# Nanobody design against a sea star ubiquitin-like protein

The target is a ubiquitin-like domain-containing protein from sea stars (Asteroidea). Its site spans an exposed strand, a neighboring helix and nearby loops, mixing hydrophobic side chains with lysines.

Target sequence: MSEQVPKQSTDVKDKSNDQILVKVRGQDNSIIQFKIKKGTPFRKLMCAYCEKQGVQLDIMRFRFDGVAIGHNDTPRSIDIEDDDTIEAYMPQTGGQWSRH

Starting nanobody: EVQLVESGGGVVQPGGSLRLSCAASGSVFRLSNMAWYRQAPGKQRELVALIDIERRIESADSVKGRFTISRVNAKDTVYLQMNSLRPEDTALYYCYMEPLGTGFSILYWGQGTLVTVSS

Predicted complex (target, then binder):
């Protein structure tokens, strides 16, 4: 389920100037979809994803096309395109698992 | 946690009517654009109708005059009244909620309610 809002073939105005659809897939194959401007740092997306999953941001890692994504990366800086998928995962090992 | 729960789907004959409901849990409904999408087997999901926070409405050409979207903010619920149903309206219908945001929005989808129009 990866569709963006369909619209007629008319010029885009207020919400799609440079916004793209980005999916985040968890290790359980669940997907959460976001709209994000190409210049917006992923920090907000990452925080929102972690909040919805009930985990702390500092234990979650994000990758696009095998490459780690930092909080200050943007769709533009890593060249993510509309409808692309980011992988979210927790590093193996380490100490105690923490929720919240 | 925000959840969207659709109801009202079913089997009807051509020319029949159904009313779909989508109840949103959580507090952001009133600050969100709401929509219904549908997906028939083997086809892409398509917008059926959208209603924004000012109750302005957009509808797909294929359903104009037959389907009416509405919202009741006091109930955190969006509706789709479907009249004069046709076999090509058969699809899984999804509720969609897009909270208002500047540069960033999480998108919410329901699990879908099935509408089957057959003789």
């Amino acid at each position: 389920m990866s569709e963006q809002v369909p619209k007629q073939s008319t010029d885009v105005k207020d919400k799609s100037n440079d916004q793209i659809l980005v999916k985040v897939r968890g290790q359980d194959n669940s997907i959460i979809q976001f709209k994000i401007k190409k210049g917006t740092p992923f920090r907000k997306l990452m925080c929102a994803y972690c909040e919805k999953q009930g985990v702390q941001l500092d234990i979650m890692r994000f990758r696009f096309d095998g490459v780690a994504i930092g909080h200050n990366d943007t769709p533009r800086s890593i060249d993510i395109e509309d409808d692309d998928t980011i992988e979210a995962y927790m590093p193996q090992t380490g100490g105690q698992w923490s929720r919240h | 946690e925000v959840q969207l729960v659709e109801s009202g789907g079913g089997v009807v004959q051509p020319g029949g009517s159904l009313r779909l409901s989508c109840a949103a849990s959580g507090s952001v409904f009133r600050l969100s654009n709401m929509a219904w999408y549908r997906q028939a087997p083997g086809k892409q999901r398509e917008l059926v109708a959208l209603i924004d926070i000012e109750r302005r409405i957009e509808s797909a050409d294929s359903v104009k005059g037959r389907f009416t979207i509405s919202r009741v903010n006091a109930k955190d619920t969006v509706y789709l009244q479907m009249n004069s149903l046709r076999p090509e309206d058969t699809a899984l219908y999804y509720c969609y909620m897009e909270p208002l945001g500047t540069g960033f929005s999480i998108l919410y989808w329901g699990q879908g309610t099935l509408v089957t129009v057959s003789s």

Numbering is sequential along each chain, not by an antibody scheme. All structures and binding outcomes here are computed predictions, not measurements. Substitutions are always in the binder, and each candidate is compared with the baseline, the best design so far.

## CDR3 along the target strand

Candidate 1 combines F104I, S105Y and I106V. In the starting design, F104 rests against target F34, K44, L45 and A48, S105 pairs its backbone with target K35, and I106 contacts target I32 and F34. Predicted binding is much weaker. No reliable pose emerges, so no single substitution can be blamed.

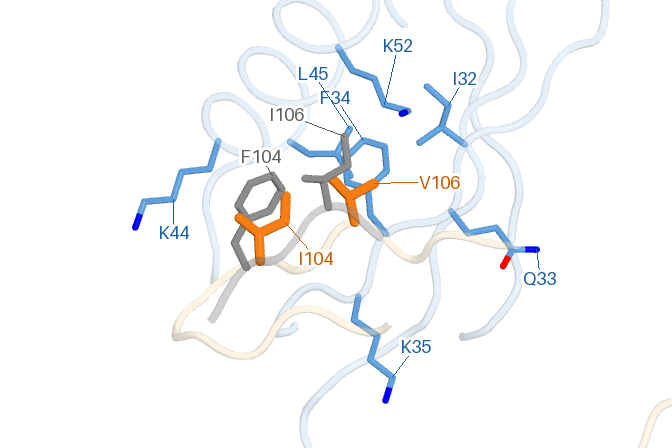
F104I and I106V near target I32, F34 and L45, with old side chains gray, new ones orange and target residues blue. Only one of the repeated predictions is pictured each time, with dashes for its possible hydrogen bonds; only those that persist from model to model count as bonds in the text.

Candidate 2 carries Y96Q, G103E and Y108R. The tyrosines only graze target K35 and K52, respectively, while the G103 backbone hydrogen-bonds to target K37 and T40. It ranks far worse, and its placement is uncertain. Arginine near target K52 may add repulsion.

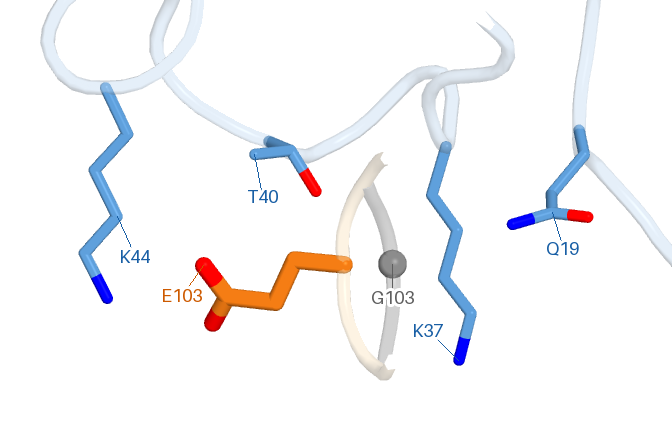
G103E beside target K37, T40 and K44.

Candidate 3 makes F104Y, S105I and L107P. Besides the F104 packing and S105 backbone bond, this involves L107, which pairs its backbone with target Q33 and lies against Q33, F34 and K35. The set is expected to reduce affinity sharply, and gives no dependable pose. Proline lacks an amide hydrogen, so it may interrupt strand pairing.

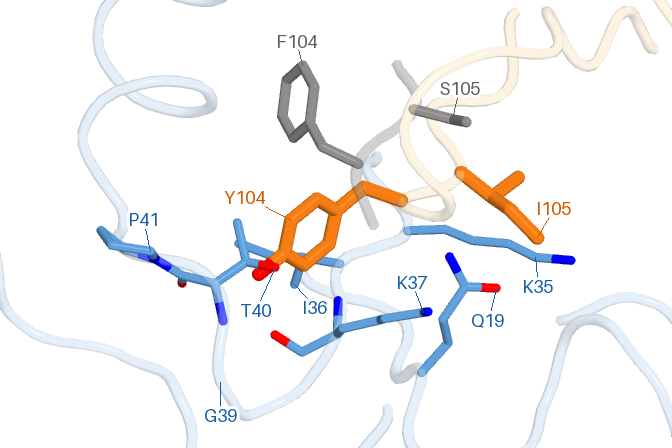
F104Y and S105I, laid onto the baseline pose, near target K35, I36 and K37.

In candidate 4, Y96R, I106L and L107P replace the light touch on target K35 and the side chains covering target I32 to K35. It is predicted to bind much more weakly. The complex is again uncertain, and proline in the paired strand is again a suspect.

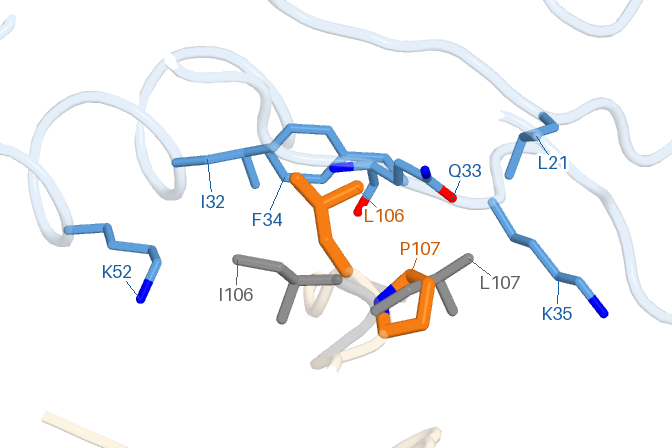
L107P and I106L, laid onto the baseline pose, near target I32, Q33 and F34.

## The CDR3 turn and the area around target K35

Candidate 5 is G103D alone, at the glycine whose backbone bonds to target K37 and T40. It is predicted to be harmless but no better, so the baseline stays. In a shifted pose, D103 keeps the K37 bond and packs against T40, while binder T102 gains a backbone bond to K37. The turn apparently has room for a side chain.

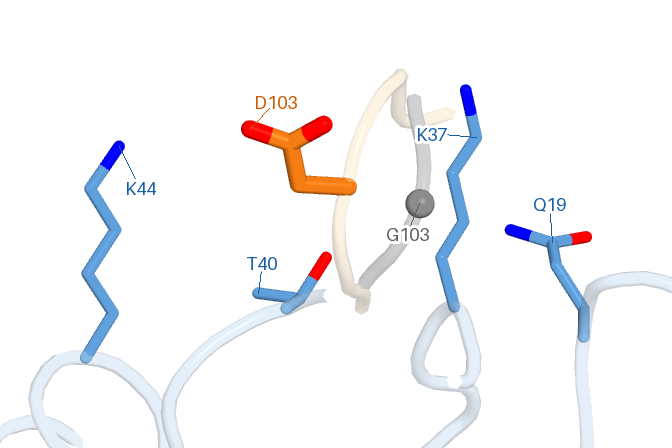
G103D beside target K37, T40 and K44.

Candidate 6 isolates S105Y, where serine pairs its backbone with target K35. The substitution is predicted to be very harmful, leaving no credible pose. Although the original bond uses only backbone atoms, a bulky ring may prevent the strands from meeting. This could by itself account for candidate 1.

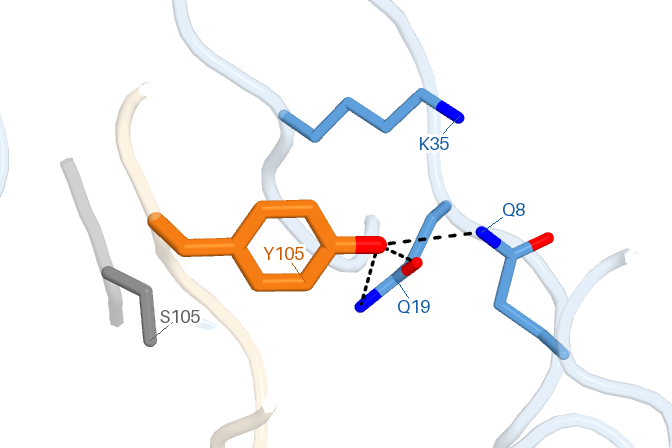
S105Y near target Q8, Q19 and K35.

Candidate 7, E98D, shortens the glutamate that packs against target K35 and forms a salt bridge with it. It ranks far worse, with no trustworthy placement. Since the charge is unchanged, the likely problem is reach: aspartate is one methylene shorter.

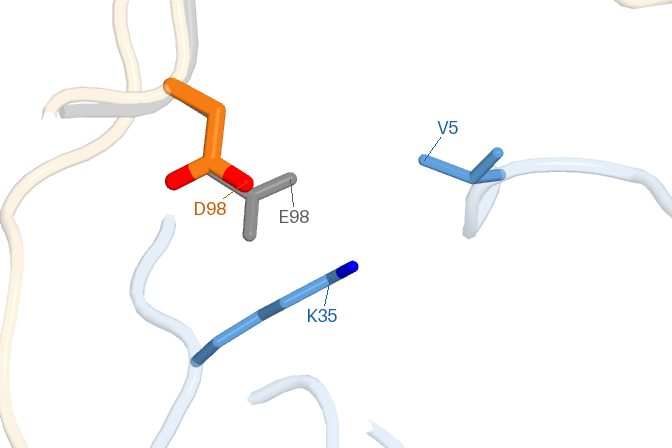
E98D, laid onto the baseline pose, near target V5 and K35.

Candidate 8 joins M34L, Y96R and G103D. Binder M34 in CDR1 has no steady target contact, Y96 grazes target K35, and G103 bonds to target K37 and T40. The combination is expected to enhance affinity and becomes the baseline. The pose shifts, bringing binder L50 onto target D14 and F104 onto target I36. D103 behaves as in candidate 5, L34 makes no steady contact, and R96 sits near the like charge of target K35. Because G103D alone is neutral, the gain probably needs at least one of the other substitutions.

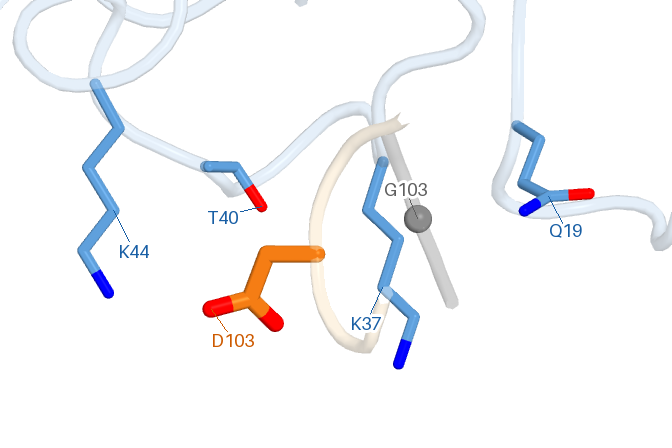
G103D in this combination, beside target K37, T40 and K44.

## Between the target strand and helix

Candidate 9 introduces R96N, T102R and F104Y. R96 lies near target K35, T102 bonds to target K37, and F104 sits among target F34, I36, K44, L45 and A48. Predicted binding is far weaker. N96 and R102 make no steady contacts, and Y104 loses I36 and L45. The shifted pose puts D103 against target K44 but breaks the salt bridge from binder E1 to target K52, along with some L50 and L107 packing. The tyrosine hydroxyl may suit this hydrophobic patch poorly.

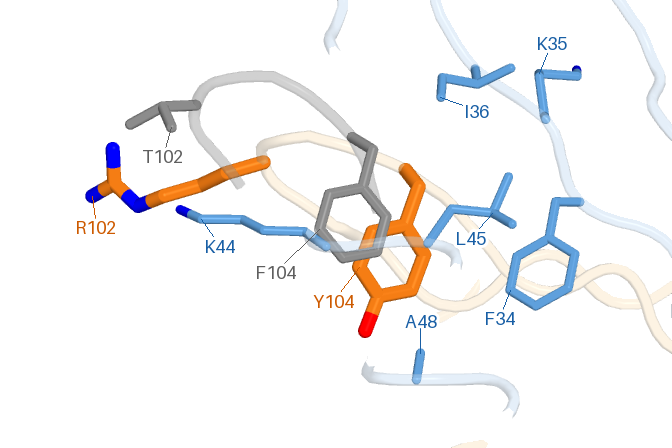
F104Y and T102R near target F34, I36, K44 and L45.

Candidate 10 has D103R, F104Y and L107F, altering the turn at target K37 and T40, the ring between strand and helix, and the leucine over target Q33. It ranks much worse and cannot be placed reliably. Arginine among the target's lysines and two enlarged side chains are all plausible causes.

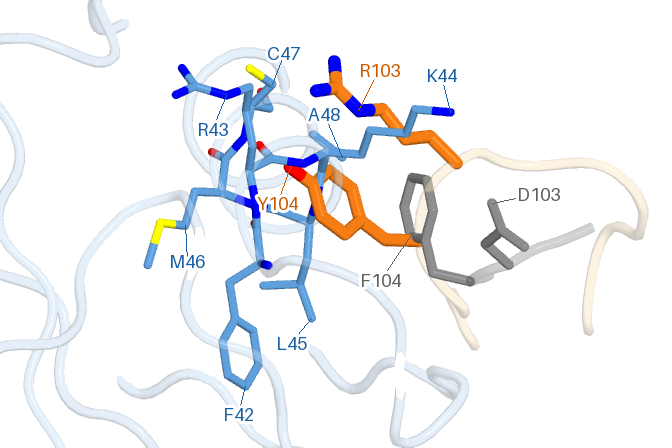
F104Y and D103R, laid onto the baseline pose, near target R43, K44 and L45.

Candidate 11 combines R96P, D103S and L107F, replacing the residues beside target K35, T40 and Q33, respectively. It is expected to reduce affinity greatly, and its pose is unresolved. Proline may distort the base of CDR3, or phenylalanine may crowd the strand.

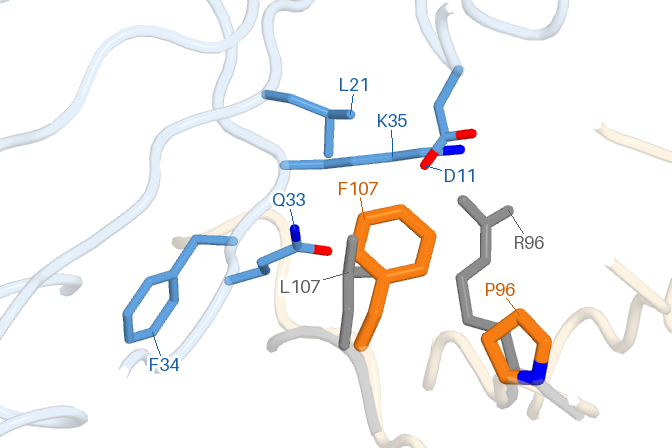
L107F and R96P, laid onto the baseline pose, near target L21, Q33 and K35.

## CDR3 shape and the flanking CDR2

Candidate 12 is P99L, at a proline with no steady target contact. It is predicted to bind more tightly and is carried forward. L99 also stays clear of the target, but D103 now packs against target K44 and Y108 hydrogen-bonds to target K52. Removing proline's backbone constraint may let CDR3 settle against the helix.

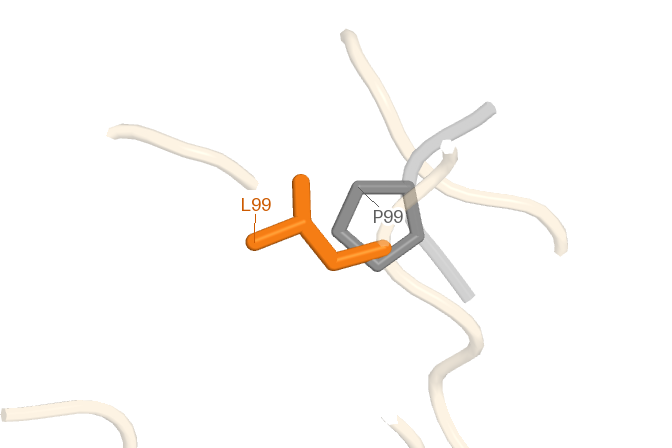
P99L, with no target residue close enough to draw.

Candidate 13 makes E58Y, D103E and F104I. E58 in CDR2 brushes target V12, D103 by now forms a salt bridge with target K44, and F104 fills the hydrophobic patch. Predicted binding is about the same, and the baseline stands. Y58 remains peripheral, E103 keeps the bridge, and I104 retains the phenylalanine's contacts except target L45. The set appears to preserve the chemistry that matters.

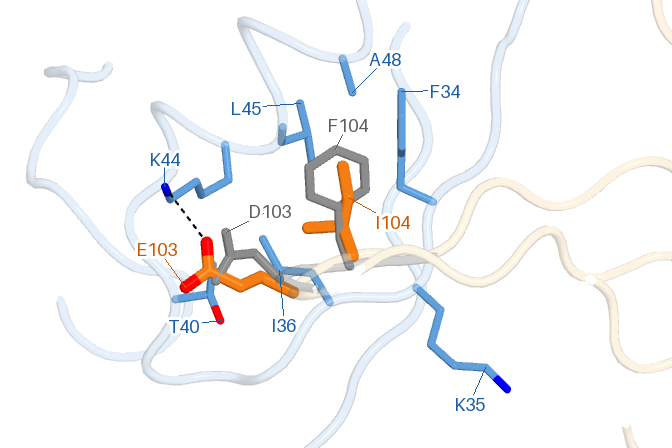
F104I and D103E near target F34, I36, K44 and L45.

Candidate 14 uses F104I with R96V and L107T. In this baseline, R96 forms a salt bridge with target D14, F104 spans strand and helix, and L107 pairs with and packs against target Q33. The set is predicted to be strongly harmful. V96 loses the bridge, I104 loses target K44 and A48, and T107 keeps the backbone pairing but trades packing for a hydrogen bond. As the pose shifts, binder W109 reaches target L21, but the bonds from Y37 to target D14 and Y108 to target K52 disappear. Since candidate 13 tolerates F104I, suspicion falls mainly on the other substitutions.

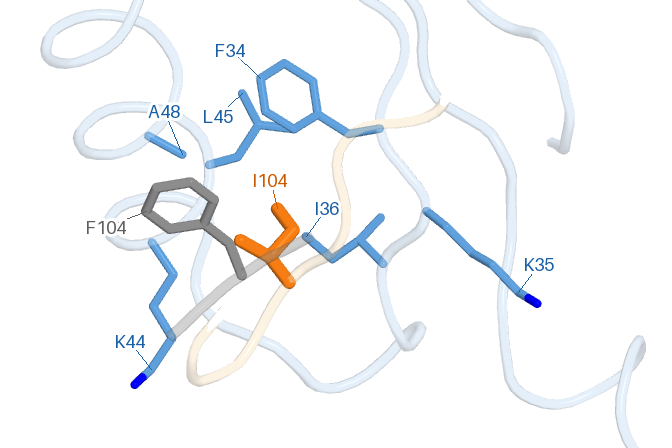
F104I, with the baseline binder laid onto the new pose, near target F34, I36 and L45.

Candidate 15 carries E58D, I106Y and L107Y. E58 brushes target V12, I106 now lies against target F34 and K52, and L107 covers target Q33. It ranks far worse, without a convincing pose. Adjacent tyrosines may be too bulky for this closely paired segment.

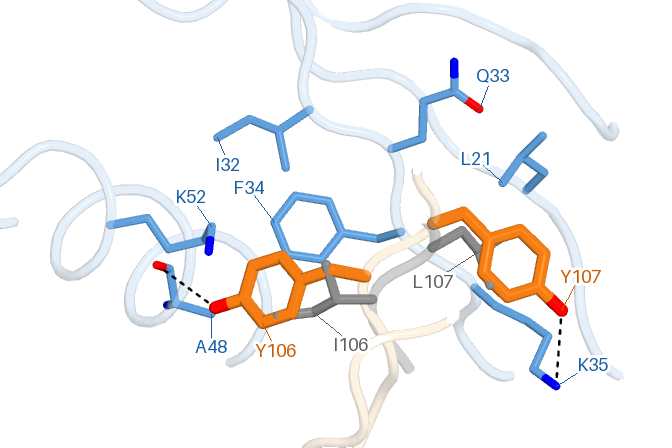
I106Y and L107Y near target I32, Q33, F34 and K52.

## The interface rim and the helix face

Candidate 16 introduces R30A, I57T and T102P, one in each CDR, at positions without steady target contact in this baseline. Predicted binding is stronger, and all three enter the baseline. The new residues also lack steady contacts, although binder L50 gains packing against target V12. P102 might stiffen the turn, but the contacts do not show which substitution helps.

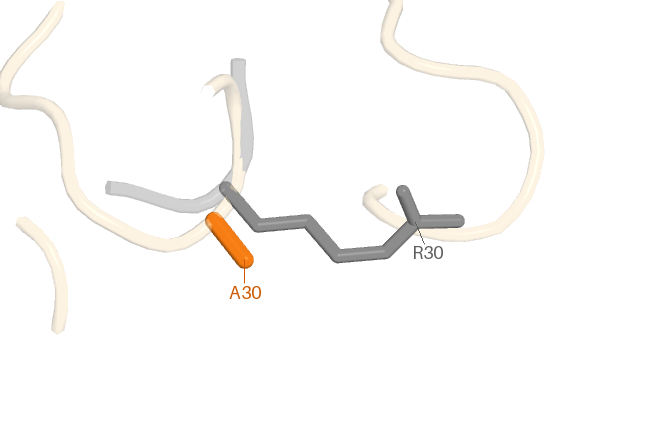
R30A, with no target residue close enough to draw.

Candidate 17 combines D103V, F104W and Y108Q, changing the salt bridge to target K44, the ring in the hydrophobic patch and the hydrogen bond to target K52. It is predicted to bind far more weakly. V103 touches K44 without the bridge, W104 contacts only target F34 and A48, and Q108 loses steady contact. These combined losses along the helix probably explain the drop.

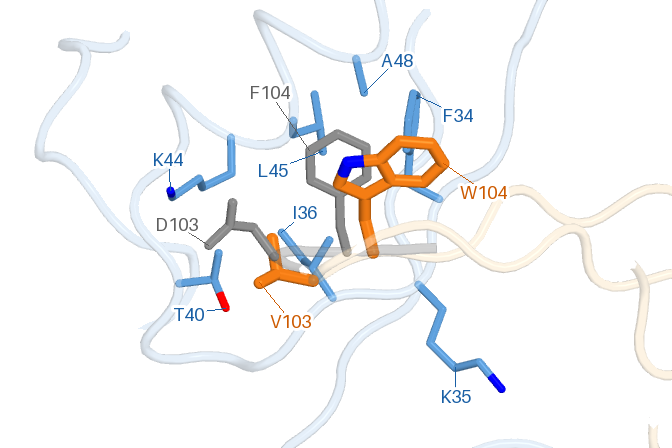
F104W and D103V near target F34, K44, L45 and A48.

Candidate 18 is V28N, at a CDR1 position with no steady target contact. It ranks about the same and is not kept. N28 also stays off the target, which probably explains the tolerance.

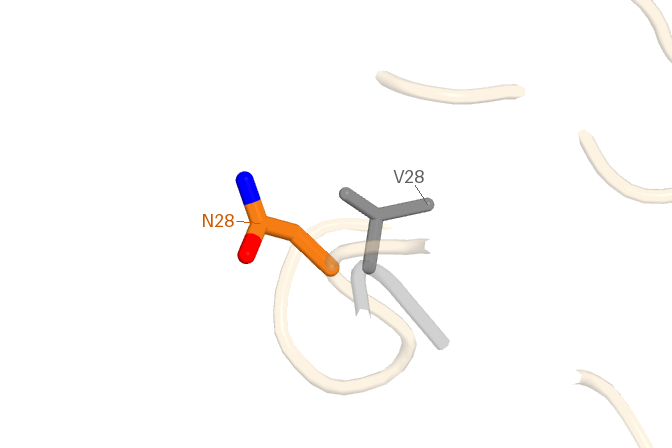
V28N, with no target residue close enough to draw.

## What the predictions favor

Candidate 16 is the best design overall. It carries R30A, M34L, I57T, Y96R, P99L, T102P and G103D, and ranks far better than the start, with a confidently modelled interface.

Final sequence: EVQLVESGGGVVQPGGSLRLSCAASGSVFALSNLAWYRQAPGKQRELVALIDIERRTESADSVKGRFTISRVNAKDTVYLQMNSLRPEDTALYYCRMELLGPDFSILYWGQGTLVTVSS

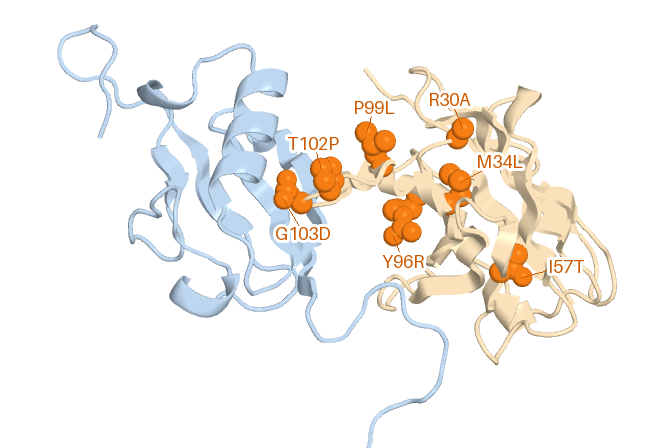
The final complex, with the target pale blue, the binder pale orange and side chains that differ from the start as orange spheres.

The predictions favor a CDR3 whose backbone pairs with target K35 and Q33 through a small S105 and aliphatic L107, with I106 against target F34 and binder W109 bonding to Q33. Position 104 suits a hydrophobic side chain without polar groups: phenylalanine contacts the patch most fully, and isoleucine is tolerated in one combination.

Around this core, they favor glutamate at 98 for target K35, an acid at 103 for target K44 and tyrosine at 108 for target K52. Binder R96 and Y37 engage target D14, while binder L47 and L50 cover target V12. Leucine is preferred to proline at 99, probably for loop shape.

The clearest substitutions to avoid are E98D and S105Y, each predicted to be very harmful alone. Tyrosine or tryptophan at 104, and proline or aromatics at 107, appear only in much lower-ranked combinations, so they warrant caution although their individual effects are unknown.